The target is a bacterial aldo/keto reductase, a member of an enzyme family that reduces carbonyl groups. The site is a patch of helices, loops and strand residues rich in charged side chains, and the binder is a nanobody.

Target sequence: MKTVRLNNGVQMPILGLGVFRVSDPQQCEKSVYEAINAGYRLIDTAAAYENEEAVGRGIKKSGVERQELFITTKLWVQDAGYESTKEAFAKSLKKLQLDYLDLYLIHQPFGDIYGSWKAMEELYKEGKIRAIGVSNFYPDRLADLMVHHEIVPAVNQIETHPYWQQVEGQ

Starting nanobody: QVQLQESGGGLVQPGGSLRLSCAASGSTFSNSRVGWYRQVPGKERELVATIASGGDTYFADSARGRFTISRGNAKNTVYLQMNNLKPEDTAVYYCWSFFYNSISGRTWGQGTQVTVSS

Backbone model:
């Protein structure tokens, strides 16, 4: 399976399934397990898609070992901030039925993103996240984040997708 | 294929010290964080300490100031030095690491028992 190497050495699959706007829980669950059975190993969701429970069920139904999968979700703008990020992360893990994430992203550059990033750095240092990154950050906002923080984002996911296909997405 | 083997656990009196080791085989420790969690029976594993490939350390509050963590690069080994041990430090201690030859492979060791008792 082909992968790309992130700036922290983590290998990320180039073929992935995005579940943006797959709102029907049964359809989302089915799409996830069918994609994994077809050979997809990266699943991209977000708290804002409101389908993380269905994604988790699809992953479990697939029967593929957790360490064979690369699972990404994202922190929504309403949950920005140090404490709320930790709470939102715990909720996402519970919904997905996982004990760690491969990639966790700030979904949009709004709200208390410095508090959010600090929380994500701690979760990364605890070994609960393999890579932390951002989404939709343009160069000036990315530079501001990097100047004020210890850990450089491993990913900046802009628009819809550098390395995977979307299901019913944009 | 990648295996982690902990050693150095045992019985110790309160106030004593132990040094745990975690040796990796089948791969070298990566540039990601590696470290230690511990588990009391019937409870979830909890953080003890982690160390980055560059040497930066991170500790749970319960360990900060009493424990140190280090890497022995020549021996492909991570060490946890535990000082001033207390009865509440009694647990099975697990080493963990992510390895880059696997997409998501967080690997745990089999654990080593630490018991702090009079």
């Amino acid at each position: 399976m082909k992968t790309v190497r992130l700036n922290n050495g983590v290998q990320m699959p180039i073929l992935g399934l995005g579940v943006f706007r797959v709102s029907d829980p049964q359809q989302c669950e089915k799409s996830v397990y069918e994609a994994i059975n077809a050979g997809y190993r990266l699943i991209d969701t977000a708290a804002a898609y409101e389908n993380e429970e269905a994604v988790g069920r699809g992953i479990k139904k697939s029967g593929v070992e957790r360490q064979e999968l690369f699972i990404t979700t994202k922190l929504w703008v309403q949950d920005a901030g140090y404490e709320s990020t930790k709470e939102a992360f715990a909720k996402s893990l519970k919904k997905l039925q996982l004990d760690y994430l491969d990639l966790y992203l700030i979904h949009q550059p709004f709200g208390d993103i410095y508090g959010s990033w600090k929380a994500m750095e701690e979760l990364y240092k605890e070994g609960k996240i393999r890579a932390i990154g951002v989404s939709n950050f343009y160069p000036d906002r990315l530079a501001d984040l990097m100047v004020h923080h210890e850990i450089v984002p491993a990913v900046n996911q802009i628009e819809t997708h550098p390395y995977w296909q979307q299901v019913e997405g944009q | 294929q990648v295996q982690l083997q902990e050693s150095g656990g045992g019985l110790v009196q309160p106030g004593g010290s132990l040094r745990l080791s975690c040796a990796a085989s089948g791969s070298t420790f990566s540039n990601s964080r590696v470290g230690w969690y511990r588990q009391v029976p019937g409870k979830e594993r909890e953080l003890v300490a982690t160390i980055a490939s560059g040497g930066d350390t991170y500790f749970a509050d319960s360990a900060r100031g009493r424990f140190t963590i280090s890497r022995g690069n020549a021996k492909n080994t991570v060490y946890l030095q535990m000082n001033n041990l207390k009865p509440e430090d009694t647990a099975v201690y697990y080493c963990w690491s992510f390895f880059y030859n696997s997409i998501s492979g967080r690997t745990w060791g089999q654990g080593t028992q630490v018991t702090v008792s009079s």

All structures and binding effects here are computed, not measured. Residues are numbered sequentially along each chain, without an antibody numbering scheme.

At the start, the nanobody's CDR1, CDR2 and framework gather around target K125 and E126, while CDR3 reaches across target Q67, D99, Y100 and R130. Each trial makes one substitution in the incumbent, the best design so far.

## Trial 1: I103V

I103V in CDR3 is predicted to be neutral. Isoleucine rests against target M1 and P13, whereas the shorter valine reaches only M1. The backbone hydrogen bond to target R130 survives, and the P13 contact appears dispensable. The starting design remains the incumbent.

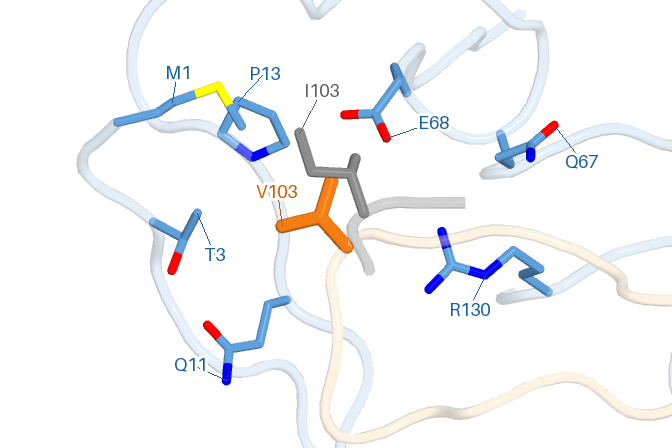
I103V near target M1, P13 and R130, with the old side chain gray, the new one orange and target residues blue. Each close-up shows one of several predicted models, with close polar atoms joined by dashes; the text counts only contacts that most of the models share.

## Trial 2: D56G

Computed binding stays about level with D56G in CDR2. The aspartate sits near another negative charge, target E150, while glycine makes no lasting contact. Binder W96 also gains a contact with target E126. Removing the possible repulsion brings no clear benefit, so D56 stays.

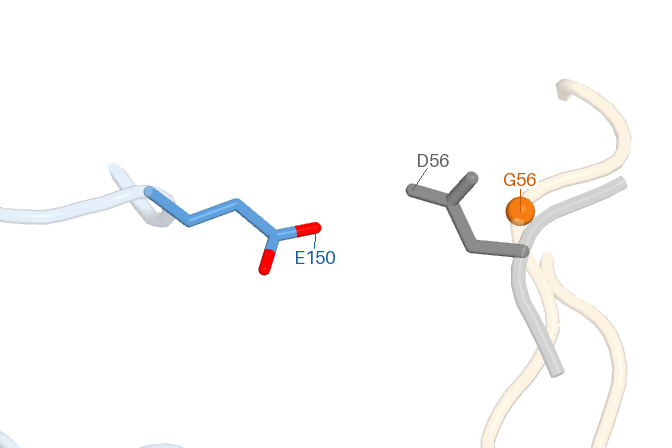
D56G beside target E150.

## Trial 3: F99Y

F99Y in CDR3 is predicted to impair binding severely. Phenylalanine only grazes target R130, yet the tyrosine variant cannot be placed reliably on the target. The contacts do not explain why an added hydroxyl costs so much.

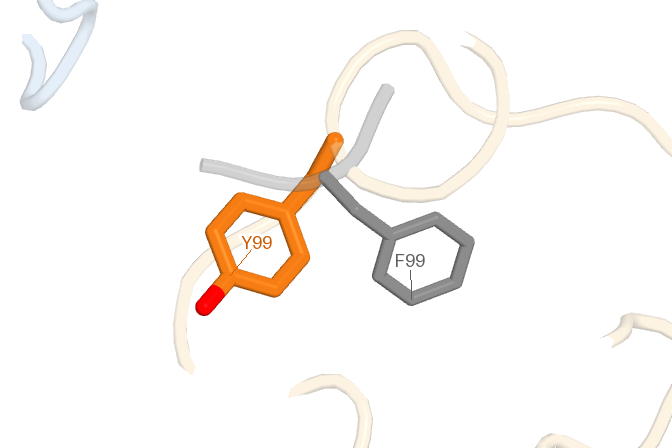
F99Y laid onto the incumbent's pose, with no target residue close enough to draw.

## Trial 4: F98W

With F98W in CDR3, computed binding goes up. Tryptophan keeps phenylalanine's contacts with target Y100 and R130 and extends to G127, while binder S104 gains a hydrogen bond to target Y100. The larger ring probably covers this surface more fully. This variant becomes the incumbent.

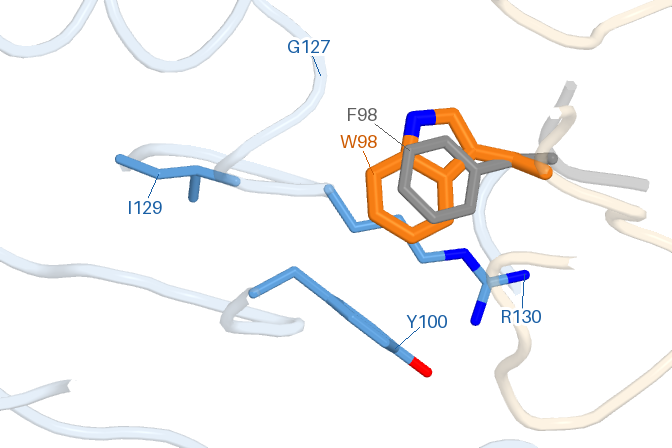
F98W among target Y100, G127, I129 and R130.

## Trial 5: R106S

R106S in CDR3 is predicted to be highly deleterious. Arginine forms a salt bridge with target D99, hydrogen bonds to the backbone of D99 and G127, and lies against target Y100. Serine is short and uncharged, so it probably cannot replace this network, and the modelled complex becomes uncertain.

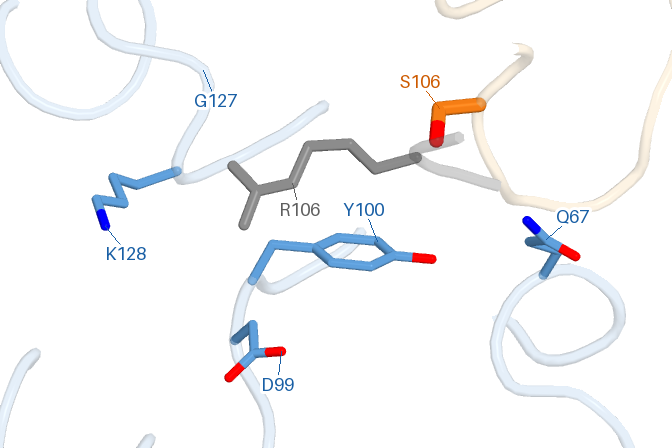
R106S near target D99, Y100 and G127.

## Trial 6: S104E

Computed binding goes down sharply with S104E in CDR3. Serine touches target Q67, pairs with it backbone to backbone, and hydrogen bonds to target Y100, D102 and the backbone of L69. The glutamate variant has no dependable binding mode, perhaps because acidic target residues such as D102 repel it.

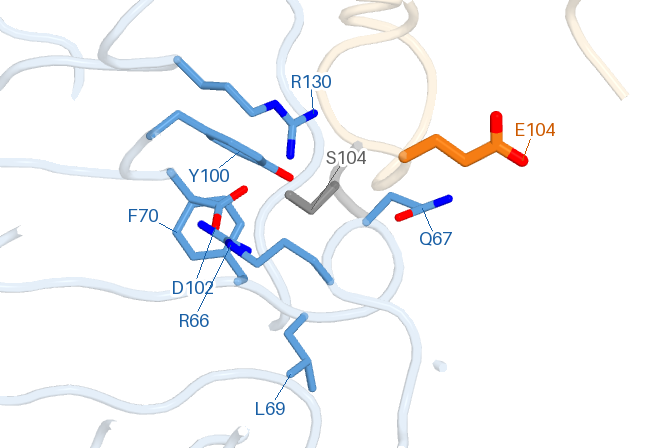
S104E near target Q67, L69, Y100 and D102.

## Trial 7: W98S

The W98S variant is predicted to bind far worse. Serine offers almost none of the surface that tryptophan spreads over target Y100, G127 and R130, which may be why no convincing complex emerges.

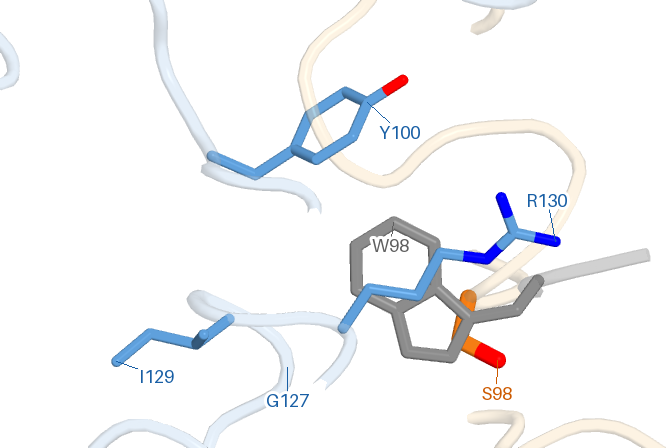
W98S laid onto the incumbent's pose, with target Y100, G127, I129 and R130.

## Trial 8: Y58N

Y58N in CDR2 is predicted to be harmful. Tyrosine lies along a target helix, touching E122, K125 and E126, while asparagine retains only K125. Even charged residues have hydrocarbon stretches, and a broad ring likely covers them better than a small amide does.

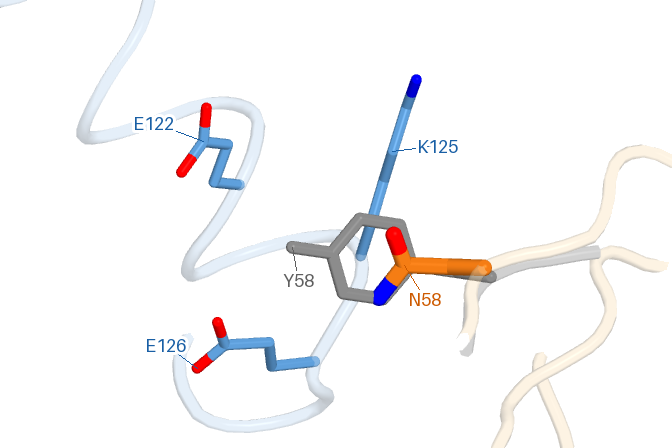
Y58N beside target E122, K125 and E126.

## Trial 9: W98L

W98L sends computed binding down steeply. Leucine is hydrophobic, but without the tryptophan ring against target Y100, G127 and R130, the nanobody's placement is unresolved. Taken with phenylalanine and serine, this suggests that the position needs a large, flat aromatic face.

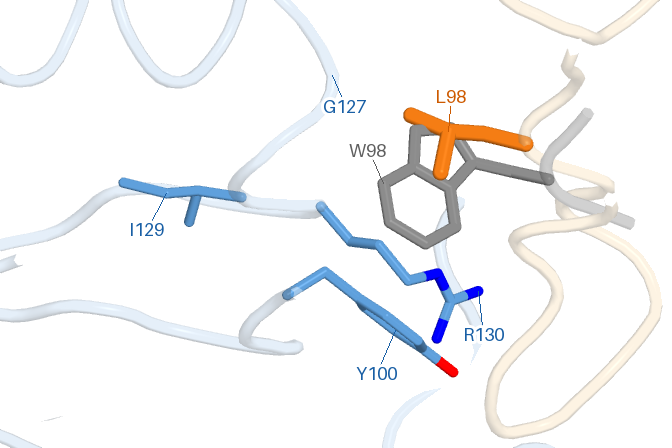
W98L among target Y100, G127, I129 and R130.

## Trial 10: S104I

S104I is predicted to be harmless but no improvement, so serine stays. Isoleucine still touches target Q67 and trades serine's hydrogen bonds for a backbone bond to target R130. Binder G105 takes over the backbone pairing with Q67, binder W98 gains target I129, and binder I103 loses target F70. These gains and losses seem to cancel.

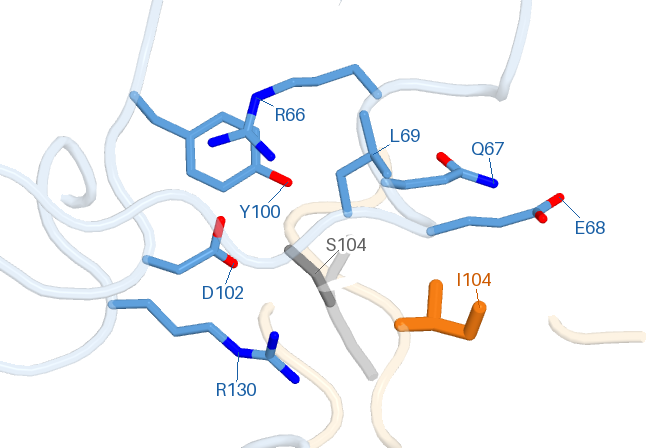
S104I near target Q67, Y100, D102 and R130.

## Trial 11: R106L

R106L is predicted to impair binding greatly, leaving no trustworthy model of the complex. Leucine could in principle rest on target Y100, but it cannot supply arginine's salt bridge to target D99 or its side-chain hydrogen bonds. As with serine, the missing charged group is the likely cause.

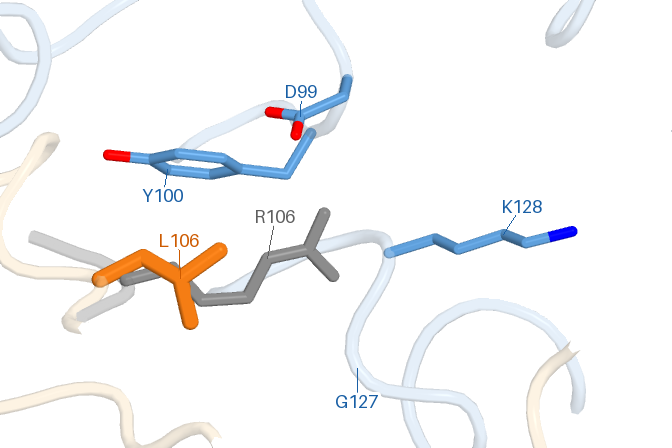
R106L laid onto the incumbent's pose, with target D99, Y100, G127 and K128.

## Trial 12: T50A

With T50A in CDR2, the nanobody is predicted to bind much worse. Threonine hydrogen bonds to the backbone of target K125 and nestles against E126. Alanine lacks the hydroxyl, and the variant finds no settled position, suggesting that this small polar residue is an anchor.

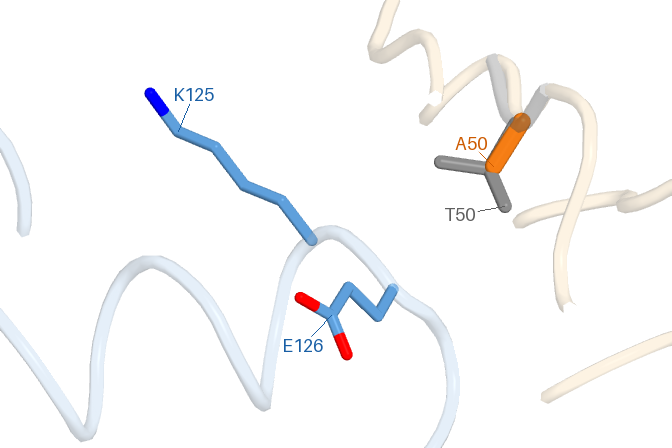
T50A laid onto the incumbent's pose, with target K125 and E126.

## Trial 13: S104R

S104R is predicted to improve binding. Arginine gives up serine's hydrogen bonds but forms salt bridges with target E65 and E68, leans on E68 and makes a backbone hydrogen bond to target R130. Binder G105 pairs with target Q67, and binder I103 loses target F70.

Isoleucine produced similar backbone contacts without a gain, so the salt bridges are the likely advantage. An acidic patch also fits the poor result with glutamate. The incumbent is now F98W/S104R.

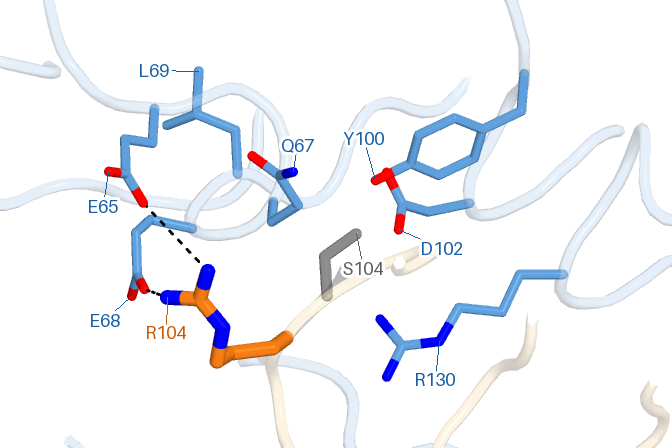
S104R near target E65, Q67, E68 and R130.

## Trial 14: N101D

N101D in CDR3 leaves computed binding essentially unchanged and is not kept. Asparagine skims target R5, G9 and Q11, and aspartate skims only Q11, forming no salt bridge with R5. A new backbone hydrogen bond from binder Y100 to target Q11 yields no net gain.

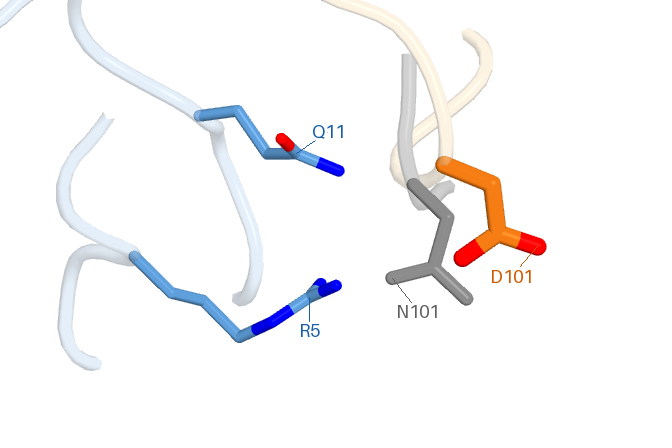
N101D beside target R5 and Q11.

## Trial 15: R33N

R33N in CDR1 is predicted to be very harmful. Arginine lies against target K125 despite their shared positive charge, and with asparagine the binding geometry is in doubt. The long side chain's packing may matter more than the repulsion, though this contact alone hardly explains so large a loss.

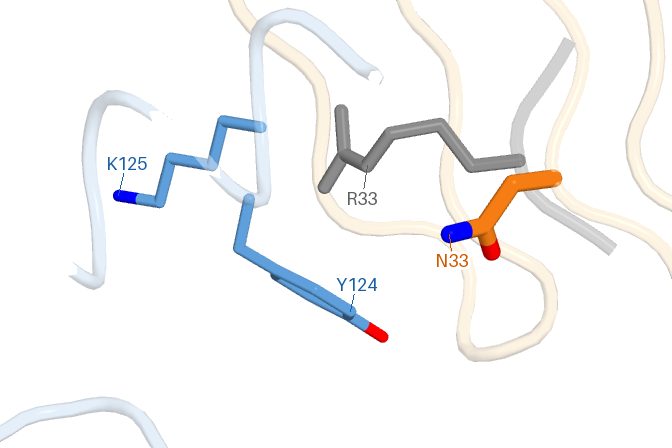
R33N beside target Y124 and K125.

## Trial 16: G105W

Computed binding goes far down with G105W in CDR3. Glycine pairs its backbone with that of target Q67, whereas the tryptophan variant has no reliable fit. A bulky side chain may block this close approach or disfavor a loop shape that glycine allows.

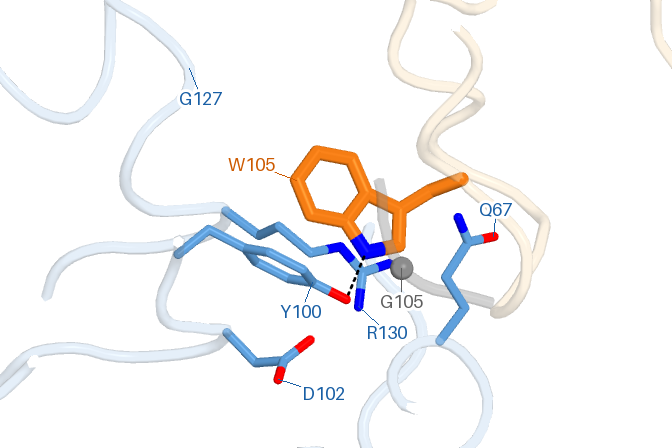
G105W near target Q67, Y100, D102 and R130.

## Trial 17: N101L

The N101L variant is predicted to bind worse. Of asparagine's faint contacts with target R5, G9 and Q11, leucine keeps only Q11. Meanwhile binder I103 gains target Q11, and binder R104 and R106 gain hydrogen bonds to target Q67. These contacts do not explain the decline, though leucine may suit the polar surroundings less well than asparagine or aspartate.

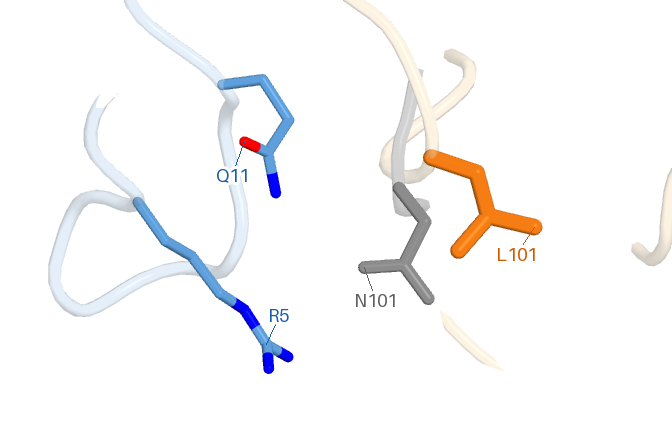
N101L beside target R5 and Q11.

## Trial 18: F99G

F99G is predicted to be beneficial and joins the incumbent. Phenylalanine has no persistent target contact at this stage, and glycine merely brushes target R130. Binder N101 gains a hydrogen bond to target Q11, while binder Y100 loses target G9. The effect is probably indirect: less bulk may let CDR3 settle better, consistent with the loss from the larger tyrosine.

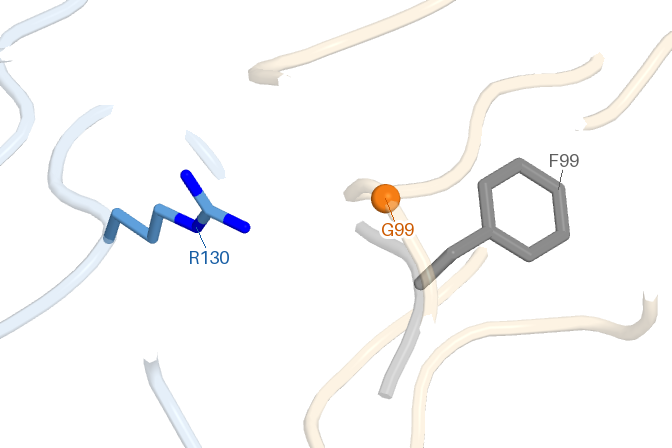
F99G near target R130.

## The resulting design

The best design is F98W/F99G/S104R. It is predicted to bind far better than the starting nanobody, and its interface is modelled with confidence.

Final sequence: QVQLQESGGGLVQPGGSLRLSCAASGSTFSNSRVGWYRQVPGKERELVATIASGGDTYFADSARGRFTISRGNAKNTVYLQMNNLKPEDTAVYYCWSWGYNSIRGRTWGQGTQVTVSS

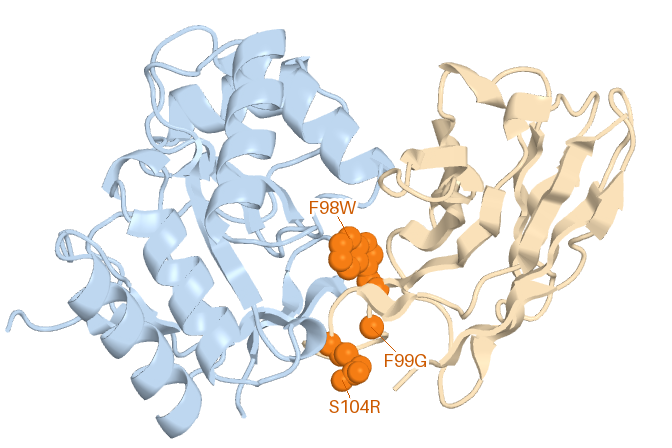
The final complex, with the target pale blue, the binder pale orange and the F98W/F99G/S104R positions as orange spheres.

## What this target wants

The predictions favor a CDR3 that combines aromatic packing with well-placed positive charge. Binder position 98 does best with tryptophan, covering target Y100, G127, I129 and R130. Arginine at binder 106 pairs with target D99, and arginine at binder 104 reaches target E65 and E68. Glycine is favored at binder 99 and at 105, where the backbone meets target Q67.

Around target K125 and E126, the predictions favor keeping the binder's long R33, hydrogen-bonding T50 and aromatic Y58. Binder positions 56, 101 and 103 are more forgiving, accepting glycine, aspartate and valine respectively.

The binder changes to avoid are a nonaromatic residue at 98, an acid at 104, loss of the charge at 106, added bulk at 99 or 105, leucine at 101, and smaller side chains at 33, 50 or 58.